Interviewer: A tryptophan near the end of the chain stands out at this site on the target, a DUF2007 domain-containing protein from Betaproteobacteria.

The target sequence is MRRVYVATTPLDAYLLRDQLAHAGIDAKVFNEFARGALGDIPCDAAQPQLWVDDEDEARAESVVRDFATRRATAGSRSCRHCGEENPESFELCWNCGAGL

The starting 94-residue minibinder is PSPEELREEEEISRELEEAKAMLEEARRMVRELRRRASEEIRRELRELLAELERRLYSLLVRAADFPEVLRKVIVAYQYMEHIRKKFEEVVAAQ

Co-folded model of the target and the binder:
């Protein structure tokens, strides 16, 4: 197996794992320090890592590059009902629950 | 899935519904802070968001092998992160 990503947050790790899965790539998330600081809750000392099989490394690196680009350029939009700013990826407004 | 996996998936789903209720409370508290500054509400919301993060992170790890539930946990985590961002913006403006 080869490491293809070191995430800054757990959210990024599981988002990327999901996107790799949609591309047909199995990825494992490893976070060996996550469980030690406050029972089951990690401190900020550990960064989750994504690992793939060797044969998937090249395809996975392409998906990782696209993921990092999209996260860096993510936009927002205003809710038509309450005017609140929401990330473009949201289907429902975080503030009022109306469809976006 | 084994009977044990089904029970774990159901427990994660139940805990996710509890976290969603906490998210609703966090939304309400941000709206209240926008209407009127309050040190009590700022302190309480900070504690609520810290607890939400602990719960949602635990659910992310536990849901890793349950793809449909994992996606729901990811969405809840994204909402929590957005609410925290809005909370910080309100505090900075006050």
């Amino acid at each position: 197996m080869r490491r293809v990503y070191v995430a800054t947050t757990p959210l990024d790790a599981y988002l990327l794992r999901d996107q790799l899965a949609h591309a047909g790539i199995d990825a494992k998330v490893f976070n060996e320090f996550a469980r030690g600081a406050l029972g089951d809750i990690p401190c900020d000392a550990a960064q989750p890592q994504l690992w793939v099989d060797d044969e998937d490394e090249a395809r996975a690196e392409s998906v990782v590059r696209d993921f990092a680009t999209r996260r860096a350029t993510a936009g927002s939009r205003s809710c038509r009902h309450c005017g609140e700013e929401n990330p473009e990826s949201f289907e429902l407004c975080w503030n009022c629950g109306a469809g976006l | 899935p084994s009977p044990e996996e089904l029970r774990e998936e159901e427990e994660i789903s139940r805990e996710l519904e509890e976290a969603k209720a906490m998210l609703e409370e966090a939304r309400r508290m941000v709206r209240e802070l926008r209407r009127r500054a309050s040190e009590e509400i700022r302190r309480e919301l900070r504690e609520l968001l810290a607890e939400l993060e602990r719960r949602l992170y635990s659910l992310l790890v536990r849901a890793a092998d349950f793809p449909e539930v994992l996606r729901k946990v990811i969405v809840a985590y994204q909402y929590m992160e957005h609410i925290r961002k809005k909370f910080e913006e309100v505090v900075a403006a006050q």

How do they meet?

Designer: The binder's first and third helices flank that tryptophan, W94, while its second and third cover the target's P10, L11 and Y14. Every structure and binding effect here comes from computation rather than measurement. Each variant is compared with the reference, the best design so far.

Interviewer: What do R to K at position 31, R to N at 34 and A to K at 64 do to the binder's affinity?

Designer: Lower it, the predictions say. In the reference, R31 hydrogen-bonds to target N95, R34 pairs with E84, and A64's backbone bonds to R17. The variant has no reliable pose, so the cause is unclear.

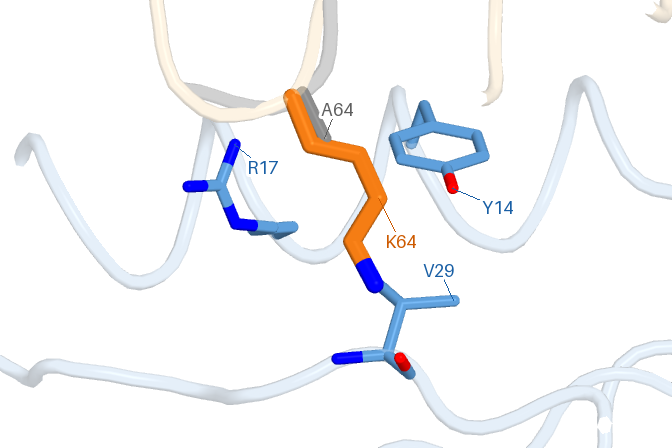
A to K at position 64, overlaid on the reference pose near target Y14 and R17, with the old side chain gray, the new orange and target residues blue. Throughout, dashed lines are the polar contacts of just the one model drawn; the discussion ignores those that don't recur across predictions.

Interviewer: Would R to Y at position 31 and R to S at 34 disrupt binding?

Designer: Yes, predicted binding suffers. The pose is uncertain, but serine cannot replace the salt bridge to target E84, a plausible cost.

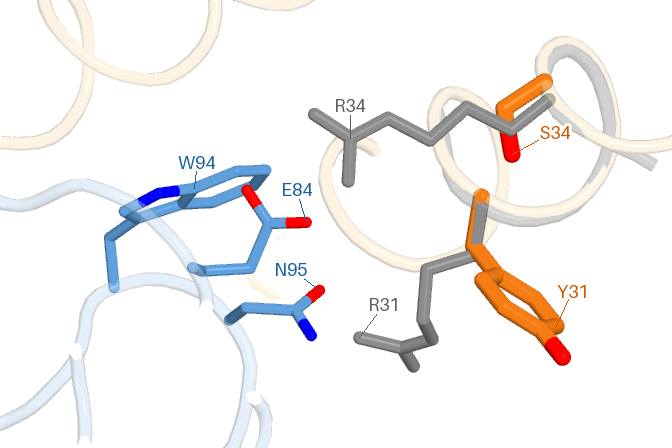
The mutations at 31 and 34, overlaid on the reference pose near target E84, W94 and N95.

Interviewer: Tighter or looser after R to E at position 31, S to T at 58 and E to Q at 81?

Designer: Neither, as modelled. E31 only grazes target N95, suggesting the arginine's hydrogen bonds are dispensable. T58 makes no lasting contact, and Q81 brushes target T9 and L11.

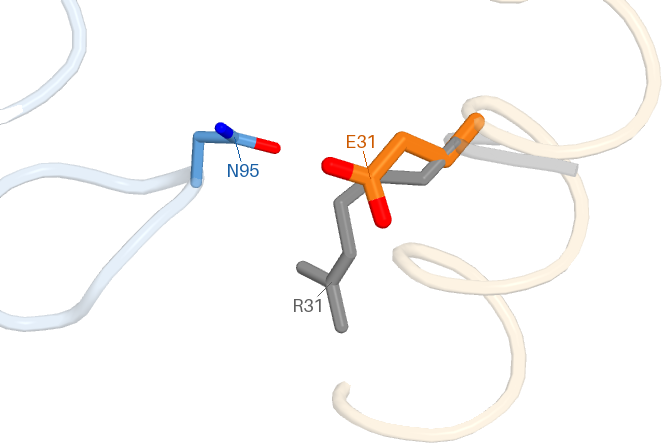
R to E at position 31, beside target N95.

Interviewer: Would Y to W at position 57 tighten or loosen the grip?

Designer: Likely neither. The tyrosine rests on target P10 and A34 and hydrogen-bonds to N31. The tryptophan's placement is doubtful, so contacts cannot explain the tie.

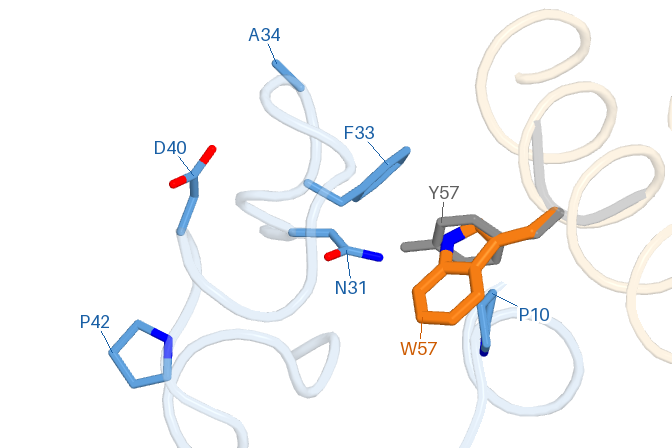
Y to W at position 57, near target P10, N31 and A34.

Interviewer: Would R to W at position 27, R to N at 71 and Y to K at 79 mature affinity?

Designer: No, computed affinity erodes. R27 and Y79 both lie against target W94, and R71 pairs with D18. Any of these could be missed, but no dependable pose emerges.

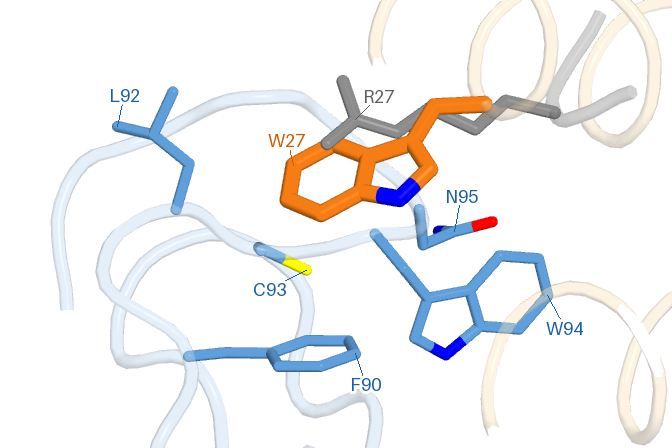
R to W at position 27, near target W94 and N95.

Interviewer: What do L to F at position 60, V to E at 61 and Q to F at 78 do to affinity?

Designer: Lower it, by prediction. L60 fits against target P10 and Y14, and Q78 against L11 and F90, while V61 is marginal. Bulky rings may crowd those surfaces, though the new arrangement is unresolved.

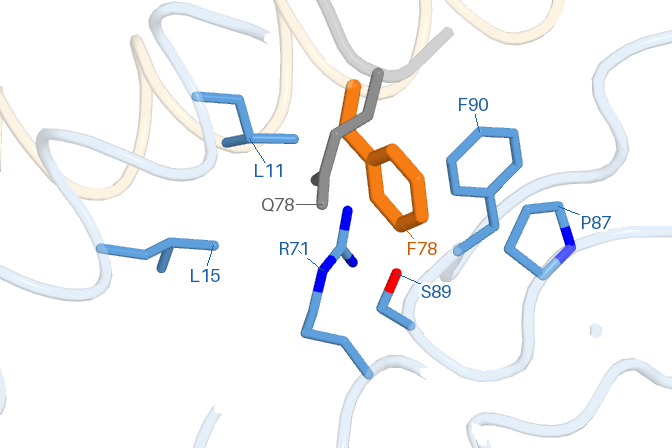
Q to F at position 78, near target L11 and F90.

Interviewer: Would R to M at position 34 and R to Y at 71 disrupt binding?

Designer: Yes, in the model. The pose is unsettled, but neutral side chains cannot keep the salt bridges to target E84 and D18.

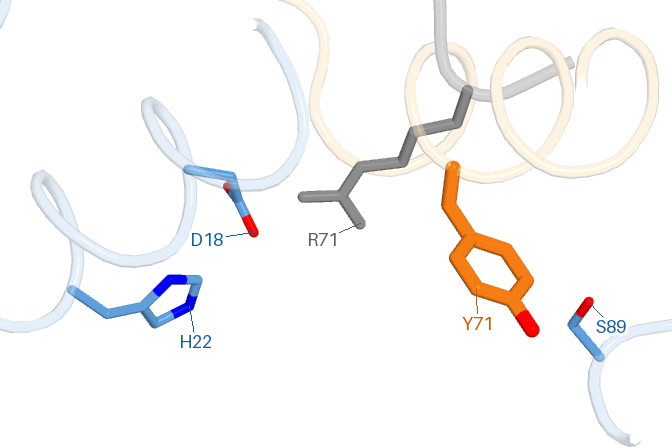
R to Y at position 71, near target D18 and H22.

Interviewer: Tighter or looser after D to G at position 65 and K to M at 86?

Designer: Looser, as predicted, with no trustworthy pose. Both remove charges, which probably matters: D65 pairs with target R17, and K86 pairs with E85 while leaning on W94.

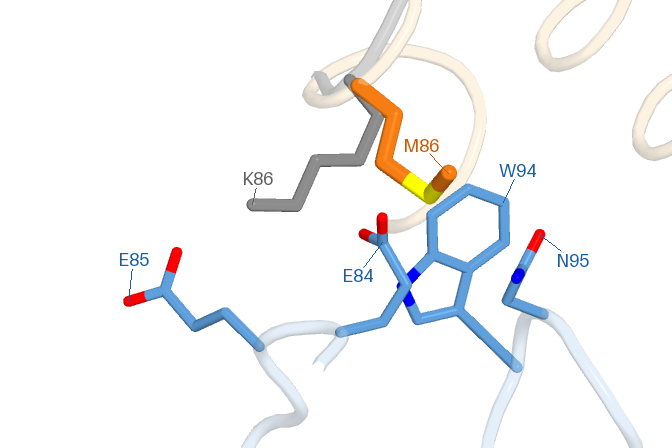
K to M at position 86, overlaid on the reference pose near target E85 and W94.

Interviewer: Would Y to S at position 57 tighten or loosen the grip?

Designer: Tighten it, the model says, making this the reference. Serine merely skims target P10 and F33, and binder R31 loses its hydrogen bonds to N95. Contacts don't explain the gain, but a ring seems unnecessary here.

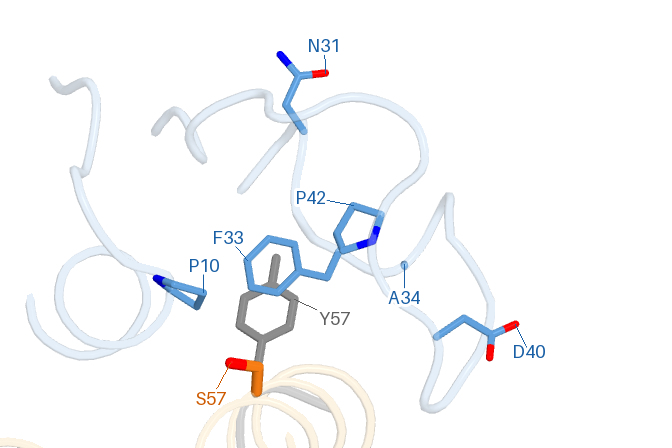
Y to S at position 57, near target P10 and F33.

Interviewer: Would R to N at position 34 and I to T at 74 mature affinity?

Designer: No, predicted affinity erodes sharply. The E84 salt bridge cannot survive, and small, polar threonine probably covers target L11 and L15 less well than isoleucine. The pose itself is uncertain.

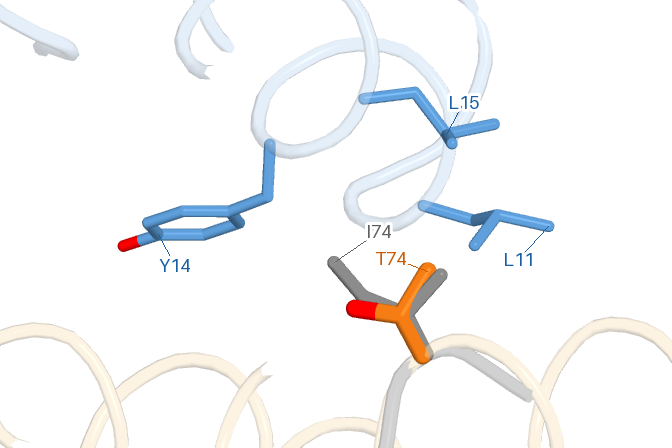
I to T at position 74, overlaid on the reference pose near target L11, Y14 and L15.

Interviewer: What do Q to A at position 78 and Y to L at 79 do to affinity?

Designer: Raise it, by prediction, and both carry forward. A78 keeps target F90 but lets go of L11. L79 trades F90 and a hydrogen bond to L92's backbone for packing on W94, and binder Y77 gains P10. Smaller nonpolar residues may let the helix settle better.

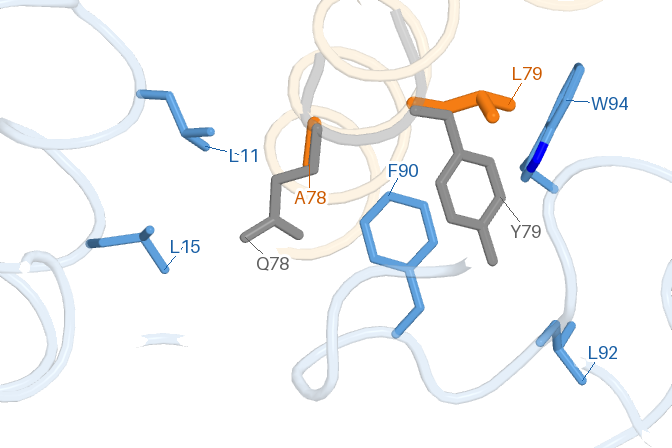
The mutations at 78 and 79, near target L11, F90 and W94.

Interviewer: Would H to Y at position 82 and I to Y at 83 disrupt binding?

Designer: Yes, severely, as modelled. H82 nestles among target P87, F90 and W94, hydrogen-bonding to W94 and E85's backbone, while I83 also touches W94. Tyrosines may not fit, though no clear pose confirms that.

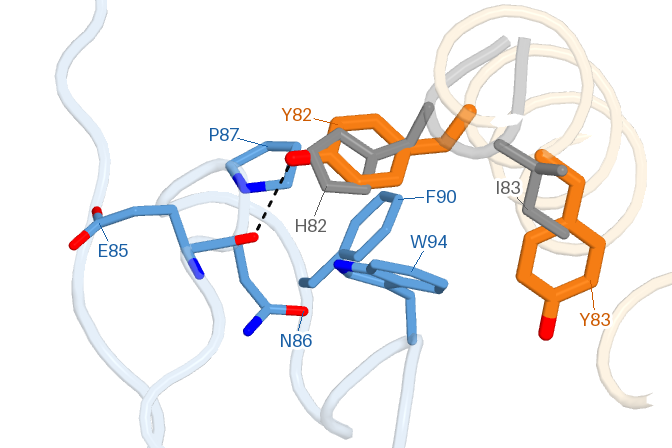
The mutations at 82 and 83, near target P87, F90 and W94.

Interviewer: Tighter or looser after R to Q at position 31 and I to M at 74?

Designer: Much tighter, by prediction, giving a new reference. Q31 hydrogen-bonds to target N95, which the arginine by now hardly reaches. Flexible M74 adds Y14 to the isoleucine's L11 and L15. Binder R27 also gains a bond to N95, and L70 meets Y14. The credit cannot be divided.

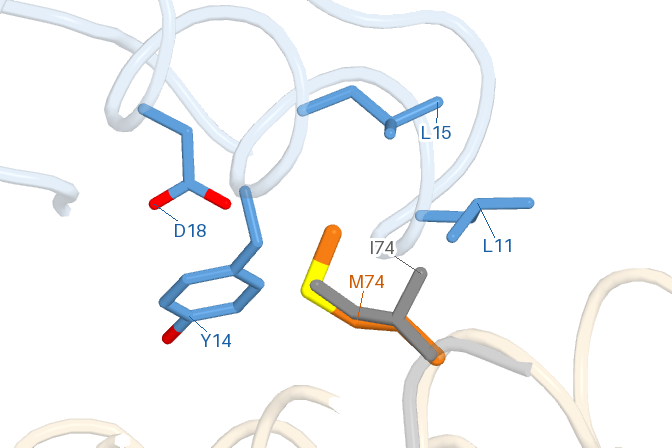
I to M at position 74, near target L11, Y14 and L15.

Interviewer: Would I to V at position 41 and E to R at 47 tighten or loosen the grip?

Designer: Likely neither. Both positions stay off the target, although binder V61 loses contact with N31.

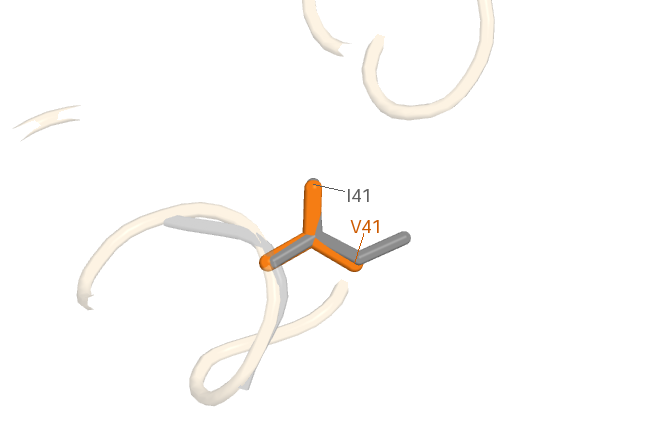
I to V at position 41, with no target residue nearby.

Interviewer: Would L to Q at position 60, A to R at 64 and D to L at 65 mature affinity?

Designer: No, computed affinity falls steeply. L60 and A64 pack against target Y14, while D65 now only brushes R17. Polarity at 60 or a positive charge beside R17 could hurt, but the pose is unreliable.

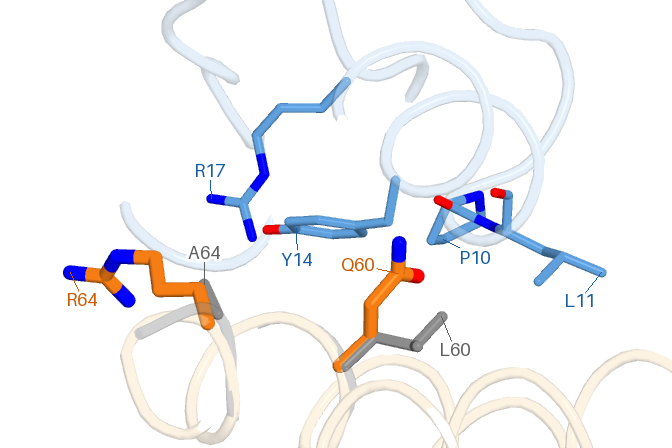
The mutations at 60 and 64, overlaid on the reference pose near target P10, Y14 and R17.

Interviewer: What does A to L at position 19 do to affinity?

Designer: Nothing meaningful; predicted affinity holds steady. Neither side chain engages the target.

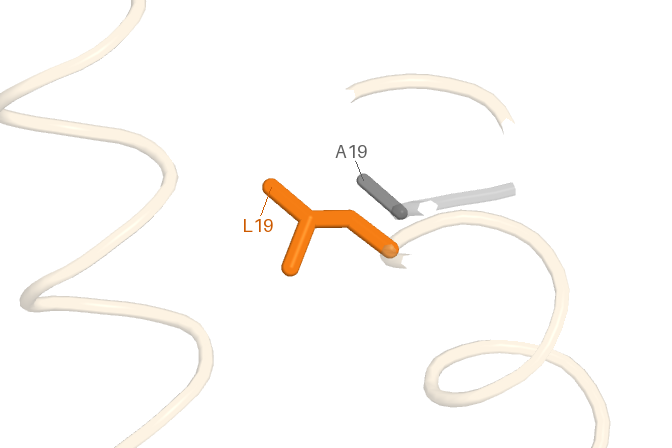
A to L at position 19, with no target residue nearby.

Interviewer: Would K to R at position 20, S to R at 58 and V to A at 61 disrupt binding?

Designer: No, they enhance modelled binding and join the reference. R58 lies against target F33, which serine scarcely reaches, and A61 meets A34 instead of N31. Arginine's length may suit that ring, though its effect isn't isolated. Position 20 stays clear of the target.

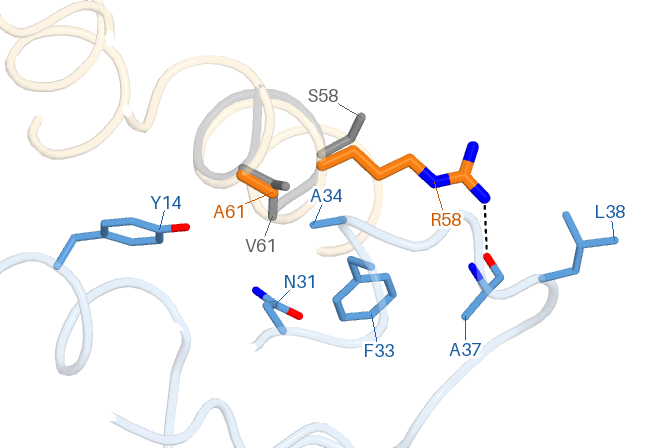
The mutations at 58 and 61, near target N31, F33 and A34.

Interviewer: Tighter or looser after M to V at position 74 and K to I at 86?

Designer: Far looser, by prediction. Shorter V74 keeps only target L11, and binder L70 loses Y14. I86 gives up the E85 salt bridge and most contact with W94. Binder V30 reaches W94, apparently without compensating.

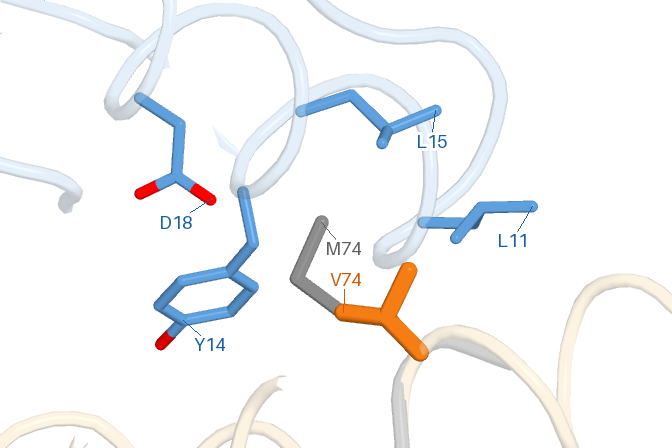
M to V at position 74, near target L11, Y14 and L15.

Interviewer: Would R to K at position 34, K to R at 85 and K to W at 86 tighten or loosen the grip?

Designer: Loosen it greatly, the model says. K34 hardly reaches target E84, and R85 loses a faint contact with E85. W86 still packs on W94 but cannot pair with E85, and binder R27 loses packing on N95. The missing salt bridges probably matter.

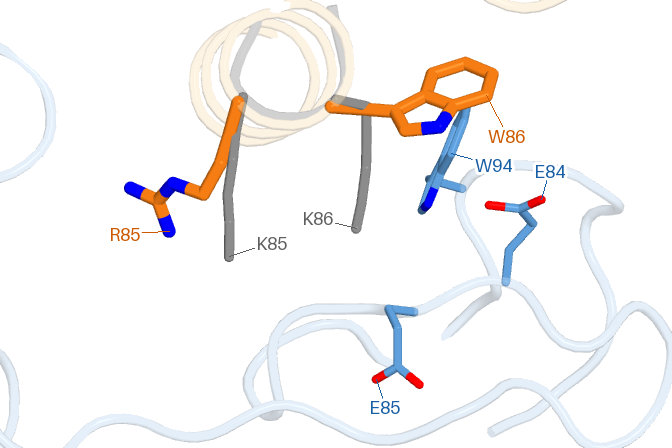
The mutations at 85 and 86, near target E84, E85 and W94.

Interviewer: Which design comes out best?

Designer: The one carrying R20, Q31, S57, R58, A61, M74, A78 and L79. It has a confidently modelled interface and far stronger predicted binding than the start.

Its sequence is PSPEELREEEEISRELEEARAMLEEARRMVQELRRRASEEIRRELRELLAELERRLSRLLARAADFPEVLRKVMVAYALMEHIRKKFEEVVAAQ

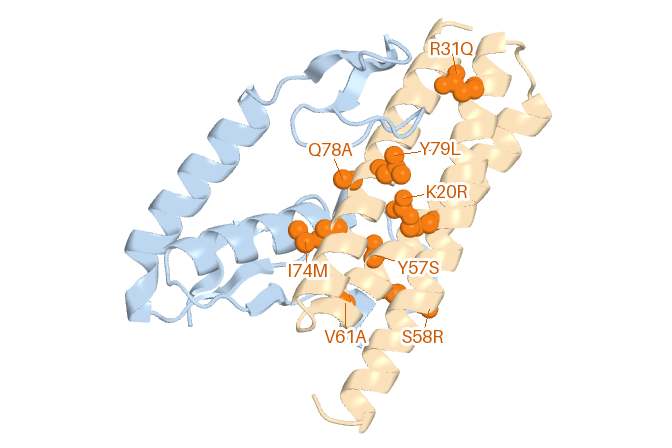
The final complex, with the target pale blue, the binder pale orange and mutated side chains as orange spheres.

Interviewer: What does this target want from a binder?

Designer: The predictions favor nonpolar cover for target P10, L11, Y14 and L15, supplied by binder L60, A64, L70, Y77 and a long, flexible M74. Around target F90 and W94, they favor compact A78, L79 and I83, with H82 both packing and hydrogen-bonding. Binder R27 and Q31 offer hydrogen bonds to N95, and small residues at 57 and 61 accompany R58 near F33 and A34.

They also favor keeping R34 and K86 opposite target E84 and E85, and avoiding short branched residues at 74, long positive ones at 64 and tyrosines at 82 and 83. Those cautions come from combined mutations, so each position's share remains an inference.